# Fitting a helical minibinder to a response regulator

The site studied here posed a mixed chemical problem. Nonpolar side chains on a helix and a neighboring strand lay among arginines, glutamines and exposed backbone groups, so a binder had to cover greasy surface without stranding polar atoms away from water. The target was a response regulator from Pleomorphomonadaceae, possibly just one domain of it, and the binder was a 63-residue minibinder. All structures and outcomes below came from prediction rather than measurement, and real binding may differ.

Target sequence: MAAVSYLALDGLRIGLVDDNAYSRRLVRAMLNGFGIRQIVEGATAQDGWDMVVRARPDILLLDWNLPDVDGVALLNRIRTHPSDEIATQYVVFLSAYSGQRQVLTAVRIGANDFIVKPVSPRLLYDRLKRLSTARIGYMRRDGRAVPVLPGQMQVRLPEPPAPARPAPPETGDITYL

Starting binder sequence: MDEEDELIEEFKKVLEKHPSSLSSAMQEKLQRFLDGDVDYEEVMKVIPFYELKRLYQDYKRSQ

At the start, the binder's first, second and fourth helices gathered around the target helix that runs from Q100 through R108, while its third helix reached the target's F114 and V116. Each design made one substitution in the baseline, meaning the best binder found up to that point.

## 1. F33T

With F33T, in the binder's second helix, the design was predicted to bind worse. Phenylalanine had lain against the target's G99, Q100, V103 and L104 and made a backbone hydrogen bond to Q100. Threonine only grazed Q100, and the binder's D39 and Y40 lost hold of the target's S98. A small polar side chain probably could not fill the space left by the ring, and a new salt bridge from binder E10 to target R108 did not compensate.

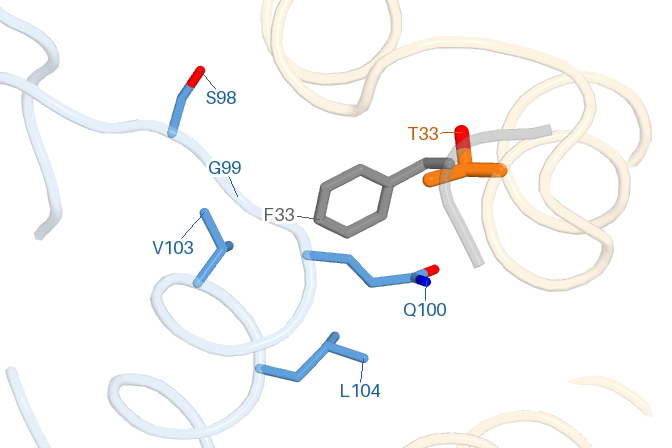
F33T near target S98, G99, Q100, V103 and L104, with the old side chain in gray, the new one in orange and target residues in blue. In every panel, a dashed line is a polar contact in that particular model; some don't hold up in repeat predictions, and the text doesn't count them.

## 2. D39N

D39N, in a binder loop, left predicted binding about the same. Asparagine rested on the target's S98 just as aspartate had, suggesting that this contact did not need a negative charge. The baseline kept D39.

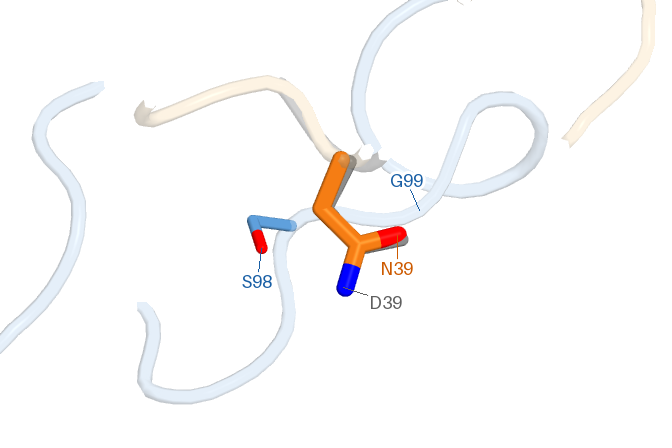
D39N beside target S98 and G99.

## 3. D58E

The prediction hardly moved with D58E, in the fourth helix. Neither acid made a steady contact with the target, so the extra methylene had little to act on, and it was not retained.

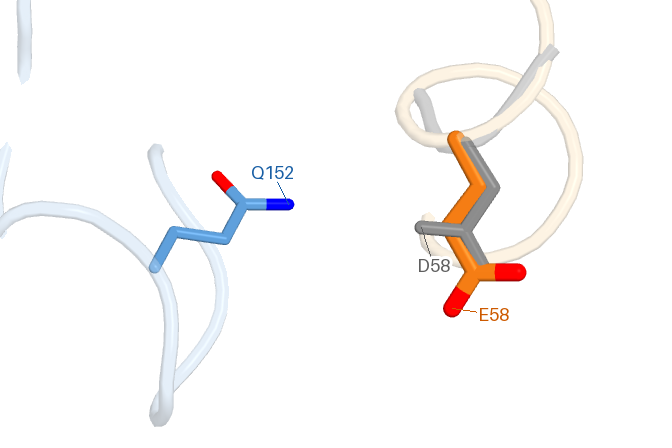
D58E shown with target Q152.

## 4. F49M

F49M, also in the fourth helix, came out behind in the prediction. Phenylalanine had sat among the target's V103, A106, V107, A111, N112, D113 and F114, spanning helix, loop and strand. Methionine kept much of this but lost A111 and N112. Although nonpolar, its flexible chain presumably filled the hollow less completely than a flat ring. New salt bridges from the binder's D2 and E3 to target R101 and R108, respectively, did not rescue it, and F49 stayed.

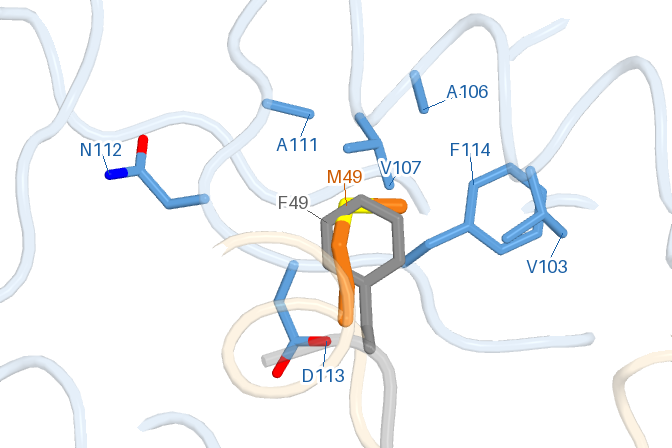
F49M among target V103, A106, V107, A111, N112, D113 and F114.

## 5. Q57V

Q57V, farther along that helix, finished about level in the prediction. Glutamine had hydrogen bonded to the backbone of the target's P147. Valine, whose side chain cannot do so, leaned on target Q152, while the binder's R54 gained a backbone hydrogen bond to that residue. Gains and losses may have balanced, and the baseline was unchanged.

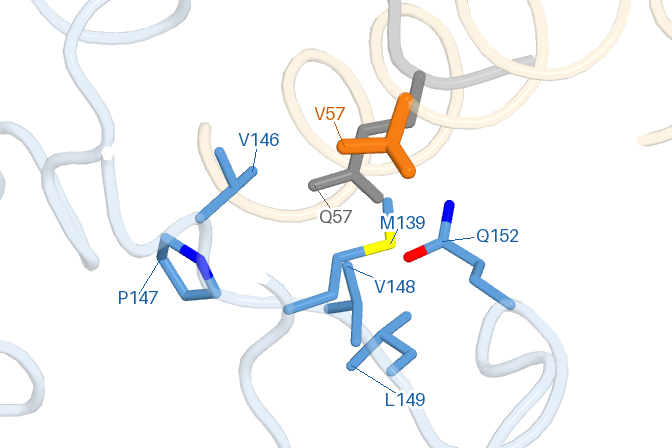
Q57V near target V146, P147, L149 and Q152.

## 6. L34I

The design carrying L34I, in the second helix, was predicted to bind better and became the baseline. Isoleucine preserved leucine's backbone hydrogen bond to the target's Q100 and added contact with target L104. The binder's L52 also settled onto target V107, although binder F33 lost its G99 contact and its hydrogen bond to Q100. Moving the side-chain branch nearer the backbone may have improved the nonpolar fit against the target helix.

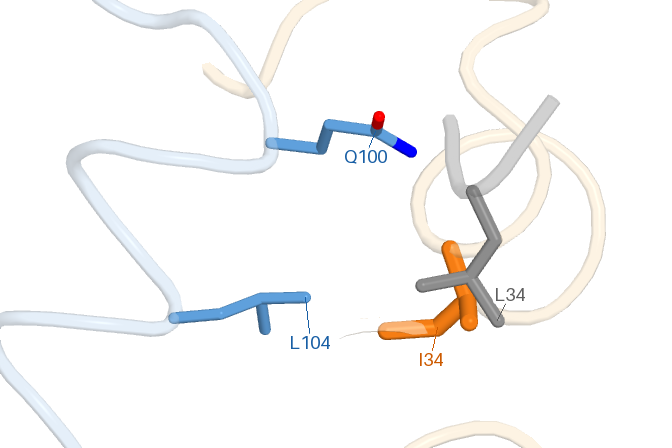
L34I beside target Q100 and L104.

## 7. E4D

Shortening an acid in the first helix with E4D made no real difference to predicted binding. Both side chains lay against the target's R101 and formed a salt bridge with it, so this flexible arginine apparently accepted either reach. E4 remained.

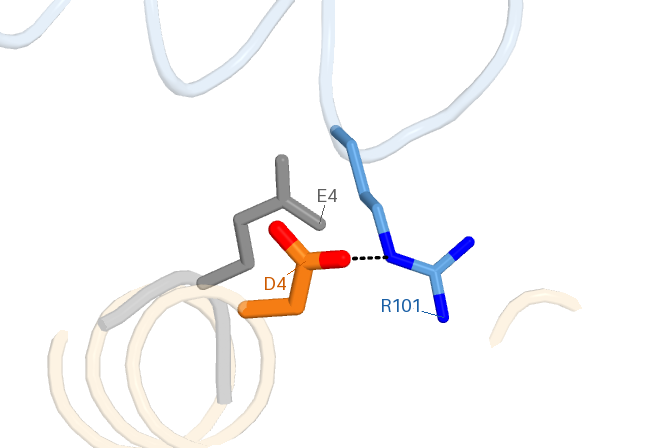
E4D next to target R101.

## 8. F49H

F49H came out far behind in the prediction and was dropped. No reliable bound arrangement emerged, so the histidine's contacts could not be compared with those of phenylalanine. Histidine is aromatic, but it is smaller, and its ring nitrogens are costly to bury without partners. Together with F49M, this suggested that the hollow by the target's V103, V107 and F114 favored a side chain both broad and nonpolar.

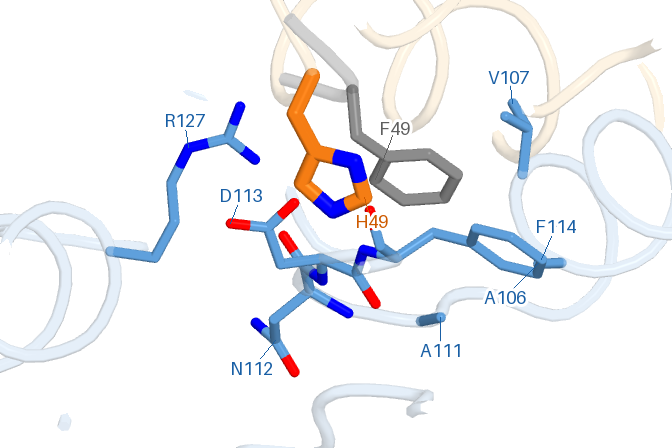
F49H laid onto the earlier design's pose, with target A106, V107, A111, N112, D113, F114 and R127.

## 9. L7A

L7A, in the first helix, was predicted to bind far better and was carried forward. Alanine touched the same target residues as leucine had: L104, T105 and R108. Around it, binder D2 gained a salt bridge to target R101, binder E6 gained one to target R108, and binder E3 hydrogen bonded to target N76.

The smaller side chain may have let the helix sit closer and bring its acids within reach. The gain came despite the loss of hydrogen bonds from the binder's I34 and K53, and of the contact between binder M44 and target V116.

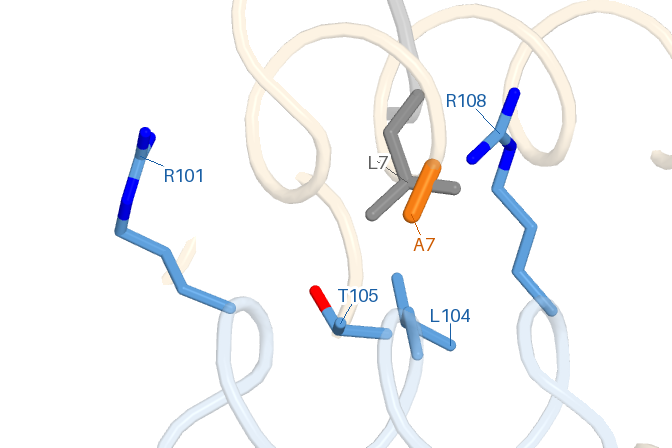
L7A facing target R101, L104, T105 and R108.

## 10. E6R

The charge reversal E6R, in the first helix, left the design about even with the baseline in the prediction. Glutamate's salt bridge to the target's R108 gave way to two positive groups close together, though the side chains still touched. That would ordinarily be unfavorable, and the contacts did not clearly explain the tolerance. E6 was kept.

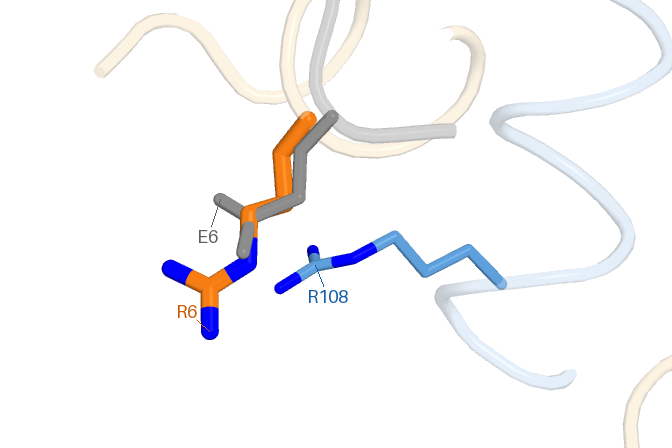
E6R alongside target R108.

## 11. R61E

Predicted binding was essentially unchanged by R61E, near the end of the fourth helix. Arginine had only brushed the target's L149 and Q152, and glutamate merely skimmed target R141. Charge probably mattered little at such a loose edge, and the substitution was set aside.

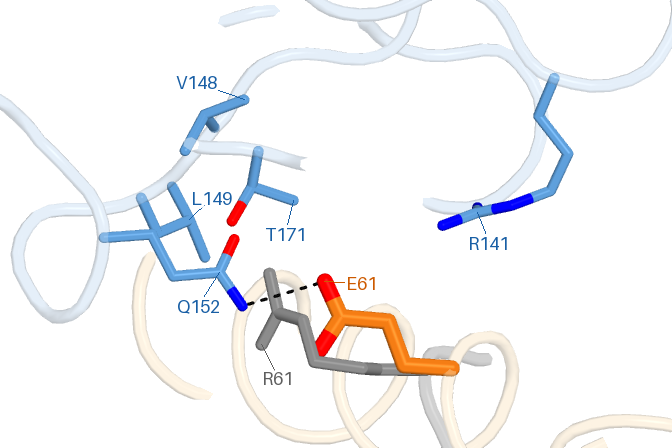
R61E near target R141, L149 and Q152.

## 12. K53I

K53I, in the fourth helix, came out ahead in the prediction and gave the next baseline. Lysine had touched the target's V107 and hydrogen bonded to the backbone of target N112. Isoleucine gave up both interactions and nestled against target N112 and L149. The binder's Q57 shifted too, leaving target P147 and L149 for a hydrogen bond to R141 and contact with V146. Covering the target's leucine with a nonpolar side chain may have been worth more than a hydrogen bond from a charged, flexible one.

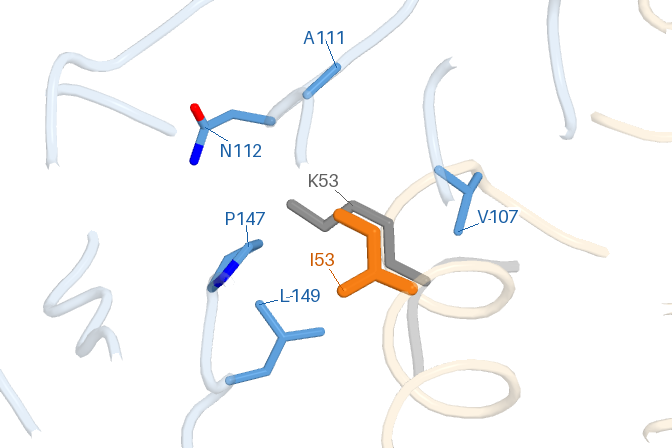
K53I among target V107, A111, N112, P147 and L149.

## 13. Q57V

Tried on this newer baseline, Q57V again produced about the same predicted binding. Glutamine's hydrogen bond to the target's R141 and its contact with V146 were exchanged for valine resting on target Q152. Glutamine stayed, but its hydrogen bond had now appeared dispensable with either partner.

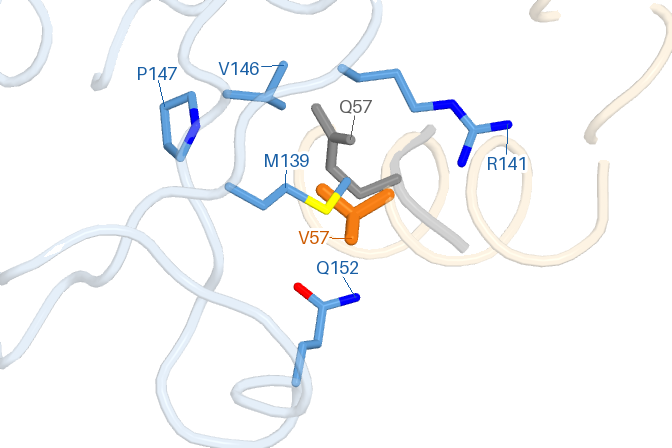
Q57V near target R141, V146, P147 and Q152.

## 14. Y50F

Y50F, in the fourth helix, came out neither ahead nor behind in the prediction. Tyrosine had rested on the target's R130, whereas phenylalanine made only glancing contact with target R130 and L149. The hydroxyl seemed to contribute little, and the baseline retained Y50.

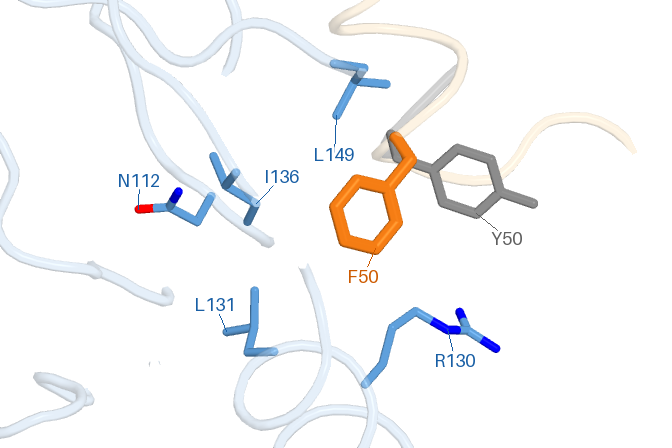
Y50F beside target R130 and L149.

## 15. R61M

With R61M, the binder was expected to bind about as well as before. Methionine settled on the target's V148, replacing arginine's faint contacts with target R141, Q152 and M153. A nonpolar contact this peripheral apparently added little, and it was not adopted.

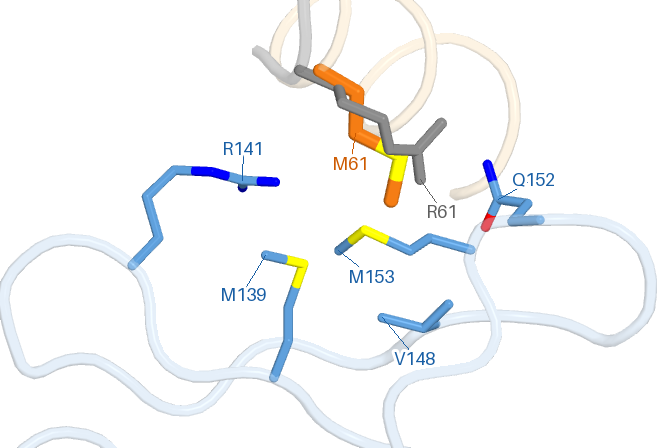
R61M near target R141, V148, Q152 and M153.

## 16. E6I

E6I had no appreciable effect on predicted binding and was not carried forward. Isoleucine still lay against the target's R108 but could not form glutamate's salt bridge. As with E6R, the bridge seemed expendable, perhaps because nearby binder acids could serve the same arginine. It was therefore unlikely to explain the benefit of L7A by itself.

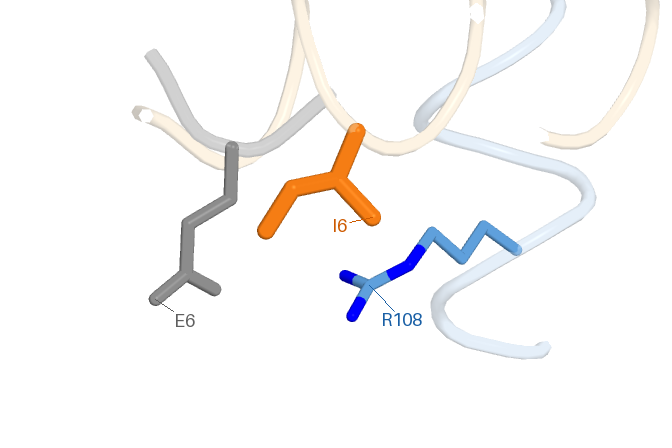
E6I against target R108.

## 17. Y40F

The prediction for Y40F, in the third helix, roughly matched the baseline, which kept Y40. Both residues contacted the target's S98, V103 and F114, and both made a backbone-to-backbone hydrogen bond with S98. Ring and main chain evidently supplied these contacts without help from the hydroxyl.

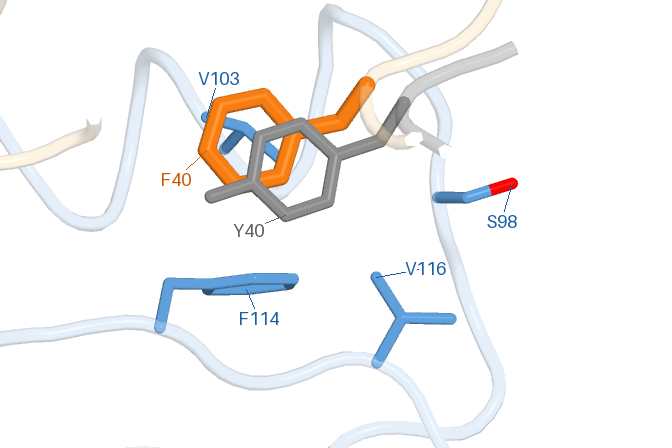
Y40F with target S98, V103, F114 and V116.

## 18. Q57I

Q57I was predicted to bind about as well as the baseline and was not kept. Isoleucine lost glutamine's hydrogen bond to the target's R141 but spread across target M139, V146, V148 and Q152. The broader nonpolar contact may simply have offset the polar one it replaced.

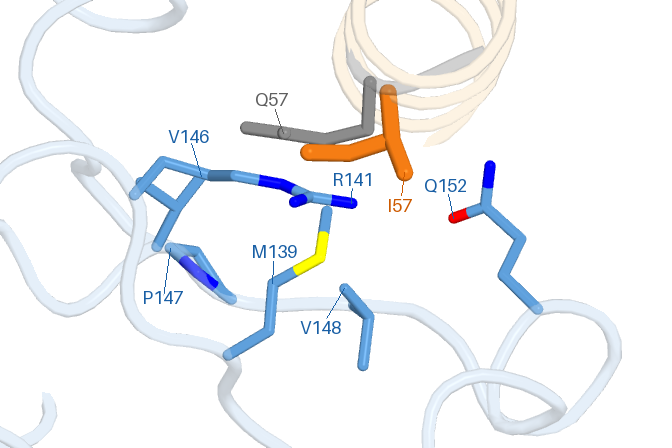
Q57I among target M139, R141, V146, V148 and Q152.

## What the target wanted from a binder

The best design combined L34I, L7A and K53I, and it came out far ahead of the starting binder in the prediction, with a confidently modelled interface.

Final binder sequence: MDEEDEAIEEFKKVLEKHPSSLSSAMQEKLQRFIDGDVDYEEVMKVIPFYELIRLYQDYKRSQ

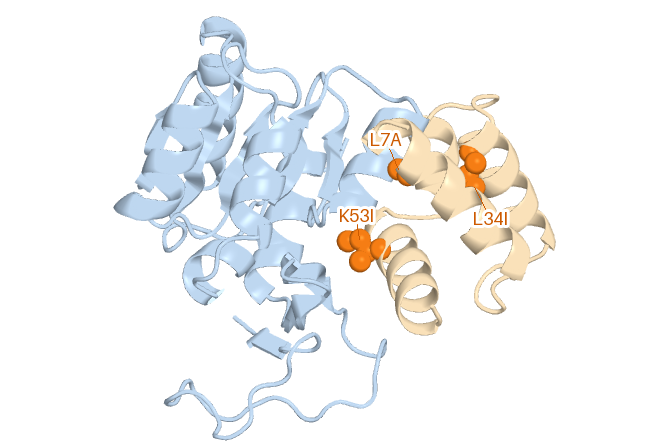
The whole final complex, with the target in pale blue, the binder in pale orange and the side chains that differ from the start as orange spheres.

The predictions favored a closely fitted nonpolar core around the target's V103, L104, V107 and F114. Phenylalanine was preferred at binder positions 33 and 49, and either tyrosine or phenylalanine served at 40. Isoleucine did better than leucine at binder position 34, near target L104, and better than lysine at 53, against target N112 and L149. At binder position 7, facing target L104, T105 and R108, alanine was strongly favored over leucine.

Around that core, the acids of the binder's first helix paired with the target's R101 and R108, although the bridge from position 6 could be spared and either acid served at 4. Binder positions 39, 50, 57, 58 and 61 tolerated every replacement tried, without gain. The choices the predictions disfavored were a small polar residue at 33, a flexible chain or especially a polar ring at 49, and leucine's bulk at 7.